Fitting an antibody to a charged face of an FrmR family regulator

The surface this antibody covers is a stretch of helix rich in lysine and arginine, followed by an acidic turn and the start of another helix. It belongs to a DNA-binding FrmR family transcriptional regulator from Seleniivibrio. All structures and binding outcomes here come from computation, and none from measurement.

The target sequence is: MEQKANEEIVKRLQRANGHLSKVIEMIMEGDADIDVAQQMQAVSKAVINAKNLYIRNSIDSRLEGSAARDLAELSKFL

The starting antibody Fv is: VH: QVQLTESGPGLVAPSQSLSITCTVSGFSLSRSVVHWVRQPPGKGLEWLVVIYPHNLTEYNSALKSRLSISKDNSKSQVFLKMNSLQTDDTAMYYCARLGSTLYWGQGTTLTVSS VL: DIELTQSPATLSVTPGDSVSLSCRASQSIDRNLHWYQQKSHESPRLLIKYASQLVSGIPSRFSGSGSGTDFTLSINSVETEDFGMYFCQQDKDIPLTFGGGTKLEIK

Backbone model:
Amino acid sequence: MEQKANEEIVKRLQRANGHLSKVIEMIMEGDADIDVAQQMQAVSKAVINAKNLYIRNSIDSRLEGSAARDLAELSKFL
Amino acid sequence: QVQLTESGPGLVAPSQSLSITCTVSGFSLSRSVVHWVRQPPGKGLEWLVVIYPHNLTEYNSALKSRLSISKDNSKSQVFLKMNSLQTDDTAMYYCARLGSTLYWGQGTTLTVSS
Amino acid sequence: DIELTQSPATLSVTPGDSVSLSCRASQSIDRNLHWYQQKSHESPRLLIKYASQLVSGIPSRFSGSGSGTDFTLSINSVETEDFGMYFCQQDKDIPLTFGGGTKLEIK
């Protein structure tokens, strides 16, 4: 269950990585700034969503382990 | 200069398998997204598959059971395979690298005929 | 999957006429719509990217407009070299999808 959720997070980050490479190419080719900004925003949202899912999965895992200090440290990134 | 060149068998009998190689230059395959697209004669374009950096792959759902994609970064090559060919698989096959948009190869013709 | 519907299927015009080609998406694709020209036995040639950005080397008689679901390619004063097929393509989502094409032919 945790491994399948982390596999999905990895896939989301791999897609975002490919999309970021496209944004870099758009900037290098001088594409319109509004189009670049829109694509960059989409990449940022994808990474933030992956981060949030990762943190939530880590919190759920630690609730089984009763590690209150680790949970407090991890929640700082939310 | 970005270049993509497809090479394949040209003519194949029905029920056989297709294997096409896309040889690339002018960019790093290990950091790039590559697509395959086909076009039957006189018809529109159909997306087949994408391979991402780190080998994530996504397939056209209607063809997924017959398609596979792989690559060799050190050889700058992407490989497309399709099984159980039928005559309606006759098409021009293109590989394309994703830059700001798709950068297309010249394409290679596949004819599936008995 | 995002469906792209092009209309009309065929445009018959005389050189010098101005034309508009339509591409409609089944859901919003923002400005992630690209226009290609394809002549017989050739690979697709990119004309317009991101709905309205003219690609370097493409004649200024080509222009694009639209966002969301409705997009238009315009050719001001068609020249004989412009006859051929025109496709729209979206890359908002996987699978990438293409319109069925509009054939521009001489009247």

HC and LC mark the antibody's heavy and light chains, numbered sequentially along each rather than by an antibody scheme. Residues without either label belong to the target. Each step is compared with the working design, the best so far.

What happens when HC Glu58 changes to Gln? The modelled interaction gets much weaker. The glutamate forms a salt bridge with Arg15, and with its neutral counterpart no reliable pose emerges. Since the side chains are similar in size, the missing charge is the likely cause.

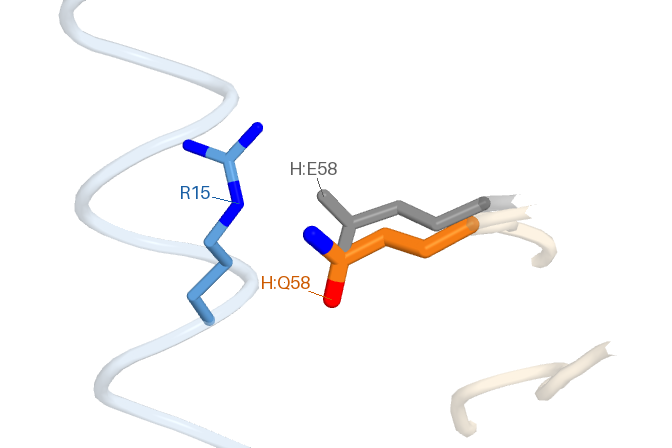
HC Glu58 to Gln near Arg15, overlaid on the earlier pose, with the old side chain gray, the new one orange and target residues blue. Here and below, any dashes link polar atoms that lie close in one sampled model; the description keeps to bonds found in a majority of the models.

How does LC Gln53 to Arg fare? The variant is expected to be a stronger binder and becomes the working design. The glutamine hydrogen-bonds to Asp31, whereas arginine lies against Ala32 and pairs with Asp35. Positive charge plausibly suits this acidic area, but the whole pose also shifts, gaining heavy-chain contacts at Glu25 and Met28 and losing some at Lys11, Arg15 and Gly18.

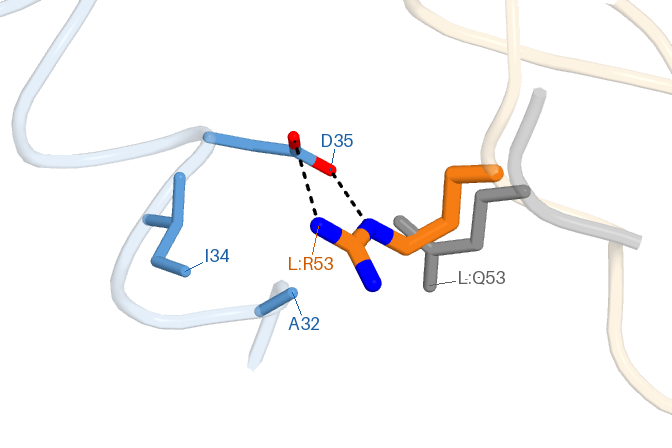
LC Gln53 to Arg near Ala32 and Asp35, with the old binder overlaid on the new pose.

What about LC Lys49 to Asn? Predicted binding weakens sharply. This framework lysine makes a salt bridge with Asp31, which a short, neutral asparagine cannot supply. The variant has no dependable placement on the target.

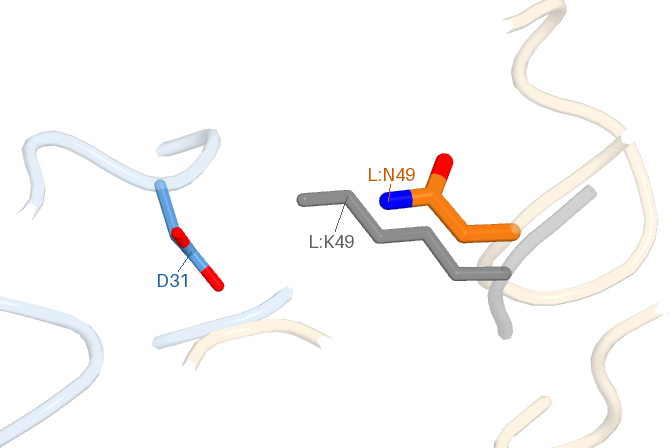
LC Lys49 to Asn near Asp31, overlaid on the earlier pose.

Where does HC Pro53 to Gln lead? To a much stronger modelled interaction, so the substitution is kept. Proline only rests against Ser21, while glutamine hydrogen-bonds to it. The heavy chain also recovers contacts with Arg15 and Gly18 and gives up those recently gained at Glu25 and Met28, so the benefit may include a better seating of the loop.

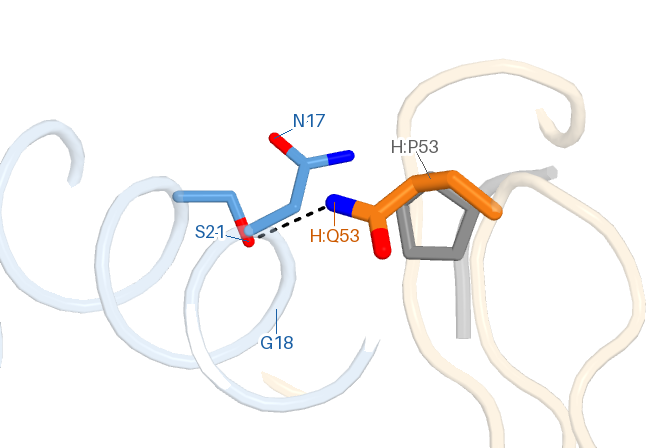
HC Pro53 to Gln near Asn17, Gly18 and Ser21, with the old binder overlaid on the new pose.

What comes of combining HC Asn55 to Gly, HC Leu98 to Gln, LC Asp30 to Thr and LC Tyr50 to Trp? The modelled interaction gets stronger, and all four carry forward. HC Gly55 turns a glancing contact with Gln14 into a backbone hydrogen bond. HC Gln98 stays against Lys22 and adds a hydrogen bond to the Gly18 backbone. LC Thr30 merely grazes Gln38. LC Trp50 covers Lys22, Met26, Asp35 and Gln39 as tyrosine did, but hydrogen-bonds to Asp31 instead of Lys22. Meanwhile LC Arg53 leaves Asp35 for the Gly30 backbone. This step alone cannot divide the credit.

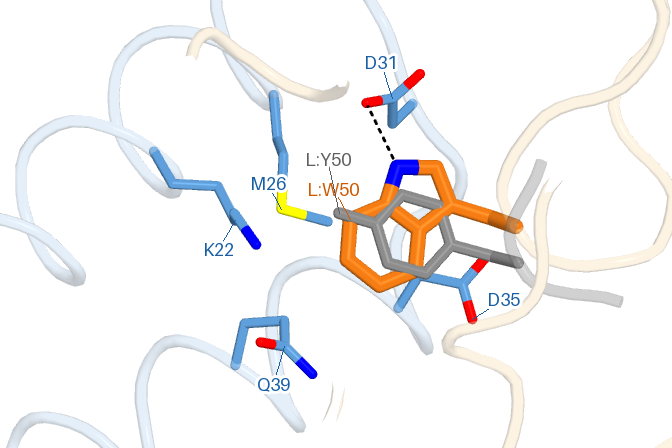
LC Tyr50 to Trp among Lys22, Met26, Asp31, Asp35 and Gln39.

What does HC Gly99 to Asp do? It is expected to make a weaker binder. Glycine only brushes Lys22 and Glu25, while aspartate presses against Glu25 and brings a negative charge close to Glu29. Repulsion is a reasonable explanation.

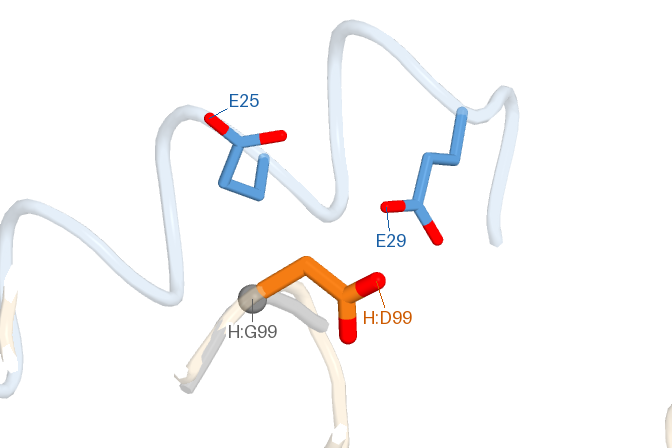
HC Gly99 to Asp beside Glu25 and Glu29.

How do HC Leu56 to Ala, HC Glu58 to Asp, LC Trp50 to Tyr and LC Arg53 to Gln work together? The modelled interaction gets weaker. HC Ala56 keeps the leucine's contacts with Lys11 and Gln14, and HC Asp58 pairs with Lys11 as well as Arg15. LC Gln53 trades the Gly30 bond for contact with Asp31. The clearest loss is at LC Tyr50, which lacks the tryptophan's contacts with Lys22, Asp31 and Gln39, though any of the four could contribute.

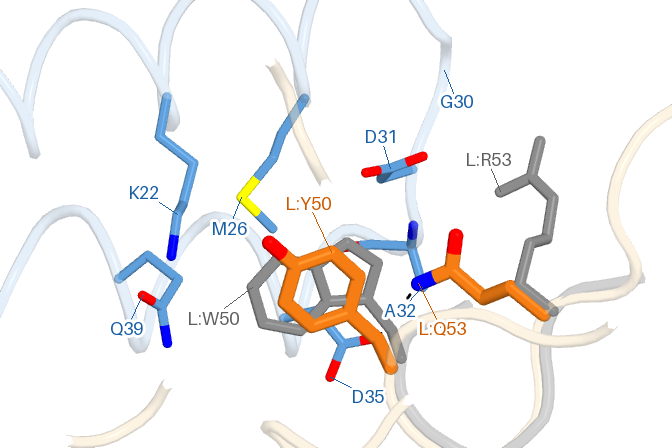
LC Trp50 to Tyr and LC Arg53 to Gln, with Lys22, Met26, Gly30, Asp31 and Gln39.

And HC Ser100 to Tyr? Predicted binding falls. Serine touches Met26 and hydrogen-bonds to Asp31. The tyrosine ring spreads over Glu25, Met26 and Glu29 but loses that bond, which suggests that a small polar group serves better here than extra coverage.

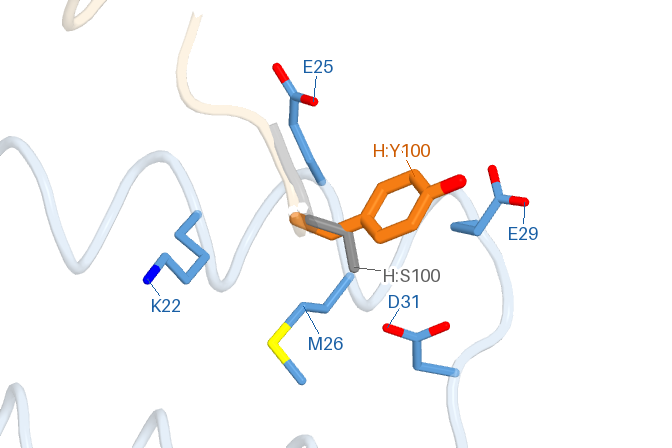
HC Ser100 to Tyr near Glu25, Met26, Glu29 and Asp31.

What follows from HC Tyr52 to Val, LC Arg31 to Lys, LC Lys49 to Thr and LC Trp50 to Tyr? The variant is expected to be a far weaker binder, and its pose is too uncertain to read. The original residues cover Arg15, Gly18 and the area around Met26, and form salt bridges with Glu29, Asp31 and Asp35. Losing LC Lys49 echoes the earlier asparagine result, but cannot be singled out.

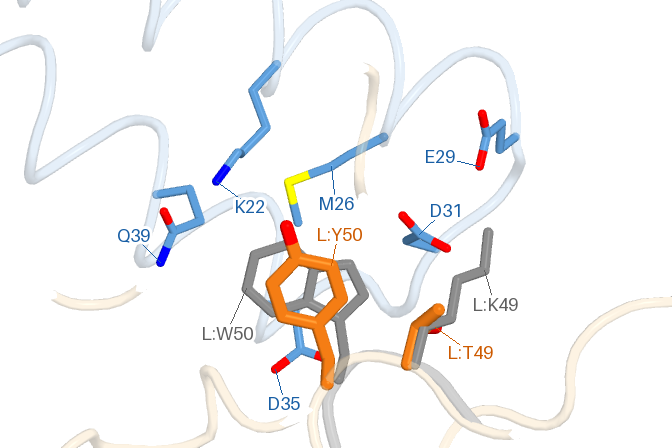
LC Trp50 to Tyr and LC Lys49 to Thr, overlaid on the earlier pose near Lys22, Met26, Glu29, Asp31 and Asp35.

What is the effect of HC Tyr52 to Arg? The modelled interaction becomes far weaker. Tyrosine lies against Arg15 and Gly18. Arginine still touches Arg15 but probably repels it, and the backbone hydrogen bonds from HC Gly55 and HC Leu56 to Gln14 disappear.

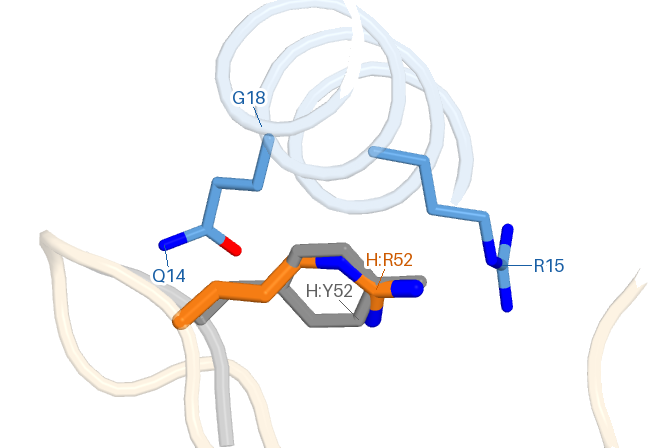
HC Tyr52 to Arg beside Gln14, Arg15 and Gly18.

What if HC Gln53 to Pro, HC Gln98 to Asp, LC Trp50 to Tyr and LC Arg53 to Gln come together? Predicted binding drops steeply. HC Asp98 gains a salt bridge with Lys22 but gives up the Gly18 bond. HC Pro53 loses Asn17 and Ser21, LC Tyr50 again covers less, and LC Gln53 bonds to Asp31 instead of Gly30. The new charge pair apparently cannot offset the combined losses.

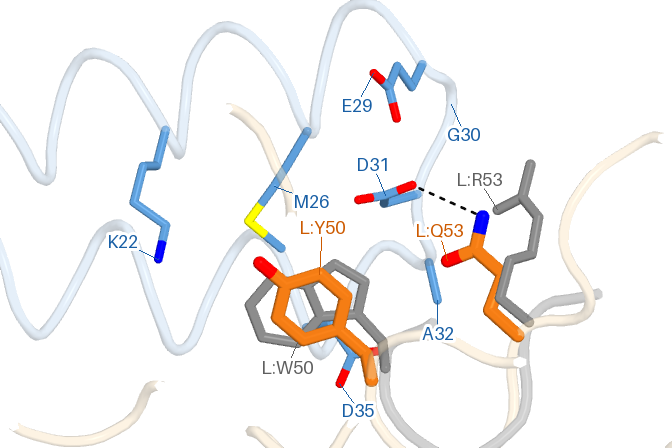
LC Trp50 to Tyr and LC Arg53 to Gln, with Lys22, Met26, Gly30, Asp31 and Asp35.

How does LC Trp50 to Tyr behave alone? This variant is expected to be a weaker binder. Tyrosine keeps Met26 and Asp35 but lets go of Lys22, Gln39 and the hydrogen bond to Asp31. With the substitution isolated, the tryptophan has support of its own, probably because its larger ring spans the site while its NH donates a hydrogen bond.

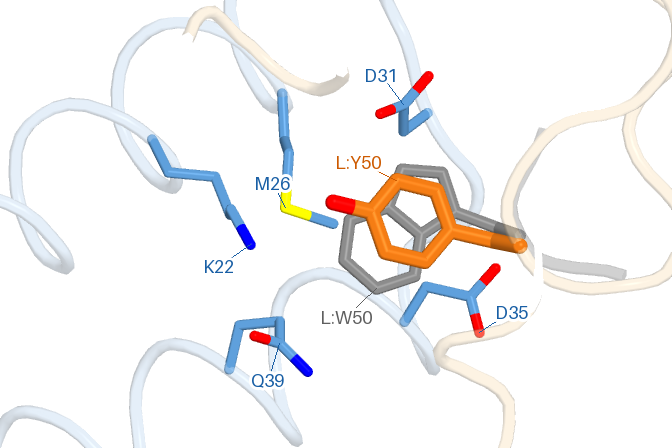
LC Trp50 to Tyr among Lys22, Met26, Asp31, Asp35 and Gln39.

And LC Arg53 to Gln alone? The modelled interaction is essentially unchanged, and arginine stays. Glutamine replaces the bond to the Gly30 backbone with bonds to Asp31 and the Ala32 backbone. Arginine helped earlier, when it paired with Asp35, but in the present setting either hydrogen-bond donor seems adequate.

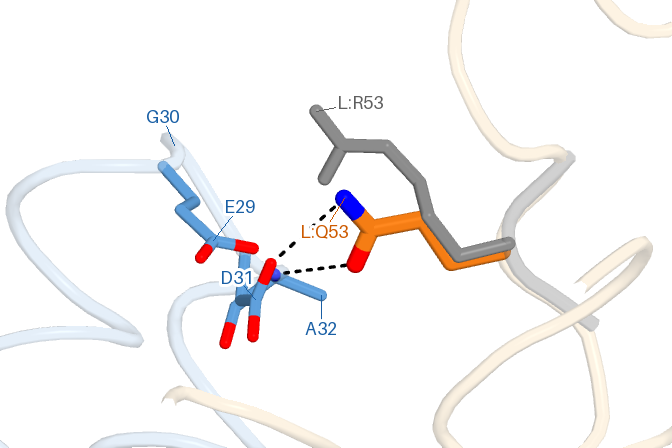
LC Arg53 to Gln beside Gly30, Asp31 and Ala32.

What does LC Arg31 to Asp bring? A much weaker modelled interaction. The arginine's salt bridge with Asp35 gives way to neighboring negative charges that likely repel. LC Arg53 moves over to pair with Asp35, but that does not rescue the variant.

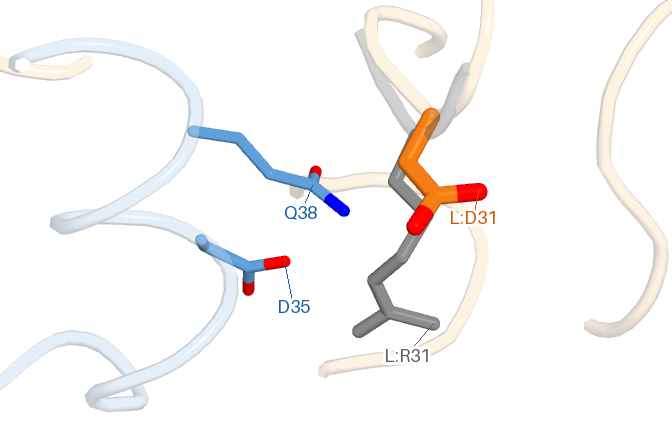
LC Arg31 to Asp near Asp35 and Gln38.

How does the design respond to HC His54 to Gln, HC Arg97 to Tyr, HC Gly99 to Phe and HC Ser100 to His? It is expected to be a much weaker binder. HC Gln54 keeps Gln14 and adds a hydrogen bond to Asn17, but HC Tyr97 forfeits the salt bridge with Glu25. HC Phe99 and HC His100 lie against Glu25 and Glu29, and the serine's bond to Asp31 is gone. Taken together, rings seem a poor exchange for polar partners at this acidic patch.

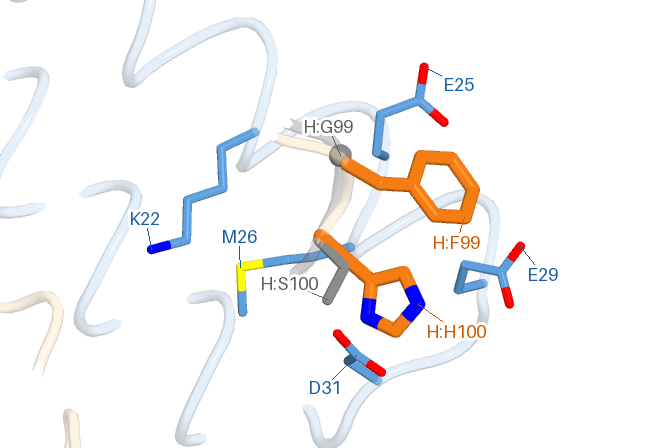
HC Ser100 to His and HC Gly99 to Phe near Glu25, Met26, Glu29 and Asp31.

What results from HC Tyr52 to Leu, HC Leu56 to Phe, LC Thr30 to Trp and LC Asp91 to Tyr? The modelled interaction weakens greatly. HC Phe56 reaches Val10, LC Trp30 reaches Ile34, and HC Leu52 touches Gln14 and Arg15 but no longer Gly18. LC Tyr91 exchanges a salt bridge with Lys22 for a backbone hydrogen bond, and the loop's backbone bonds to Gln14 from HC Gly55 and HC Leu56 vanish. The added hydrophobic contact does not appear to compensate, though no single cause is established.

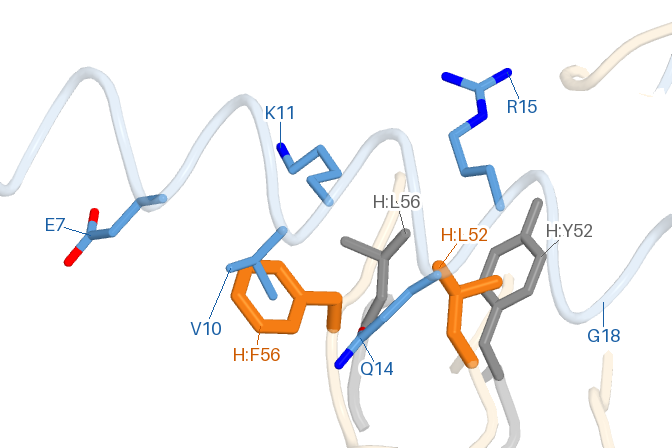
HC Leu56 to Phe and HC Tyr52 to Leu near Val10, Lys11, Gln14, Arg15 and Gly18.

The best design overall carries HC Pro53 to Gln, HC Asn55 to Gly, HC Leu98 to Gln, LC Asp30 to Thr, LC Tyr50 to Trp and LC Gln53 to Arg. Its interface is confidently predicted, and it is expected to be a much stronger binder than the starting antibody.

Its sequence is: VH: QVQLTESGPGLVAPSQSLSITCTVSGFSLSRSVVHWVRQPPGKGLEWLVVIYQHGLTEYNSALKSRLSISKDNSKSQVFLKMNSLQTDDTAMYYCARQGSTLYWGQGTTLTVSS VL: DIELTQSPATLSVTPGDSVSLSCRASQSITRNLHWYQQKSHESPRLLIKWASRLVSGIPSRFSGSGSGTDFTLSINSVETEDFGMYFCQQDKDIPLTFGGGTKLEIK

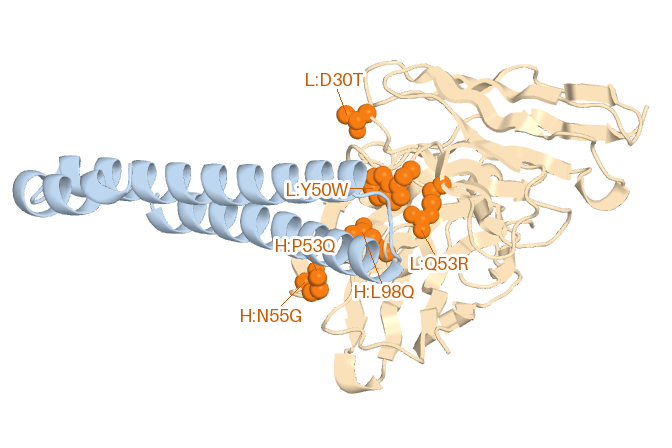
The final complex, with the target pale blue, the binder pale orange and side chains that differ from the start as orange spheres.

For this target, the predictions favor matching charge patch by patch. Arg15 wants an acid at HC position 58, while the acidic Glu29, Asp31 and Asp35 want bases at LC positions 49 and 31. The pairs of HC Arg97 with Glu25 and LC Asp91 with Lys22 also look worth keeping, although neither was changed alone.

Around those anchors, the predictions favor HC Tyr52 against Arg15 and Gly18, HC Gln53 bonding to Ser21, LC Trp50 across the Met26 area and a small polar residue at HC position 100. LC position 53 accepts arginine or glutamine. They argue against neutralizing the anchors, placing like charges beside Arg15, Glu29 or Asp35, and giving up polar bonds for bulky rings.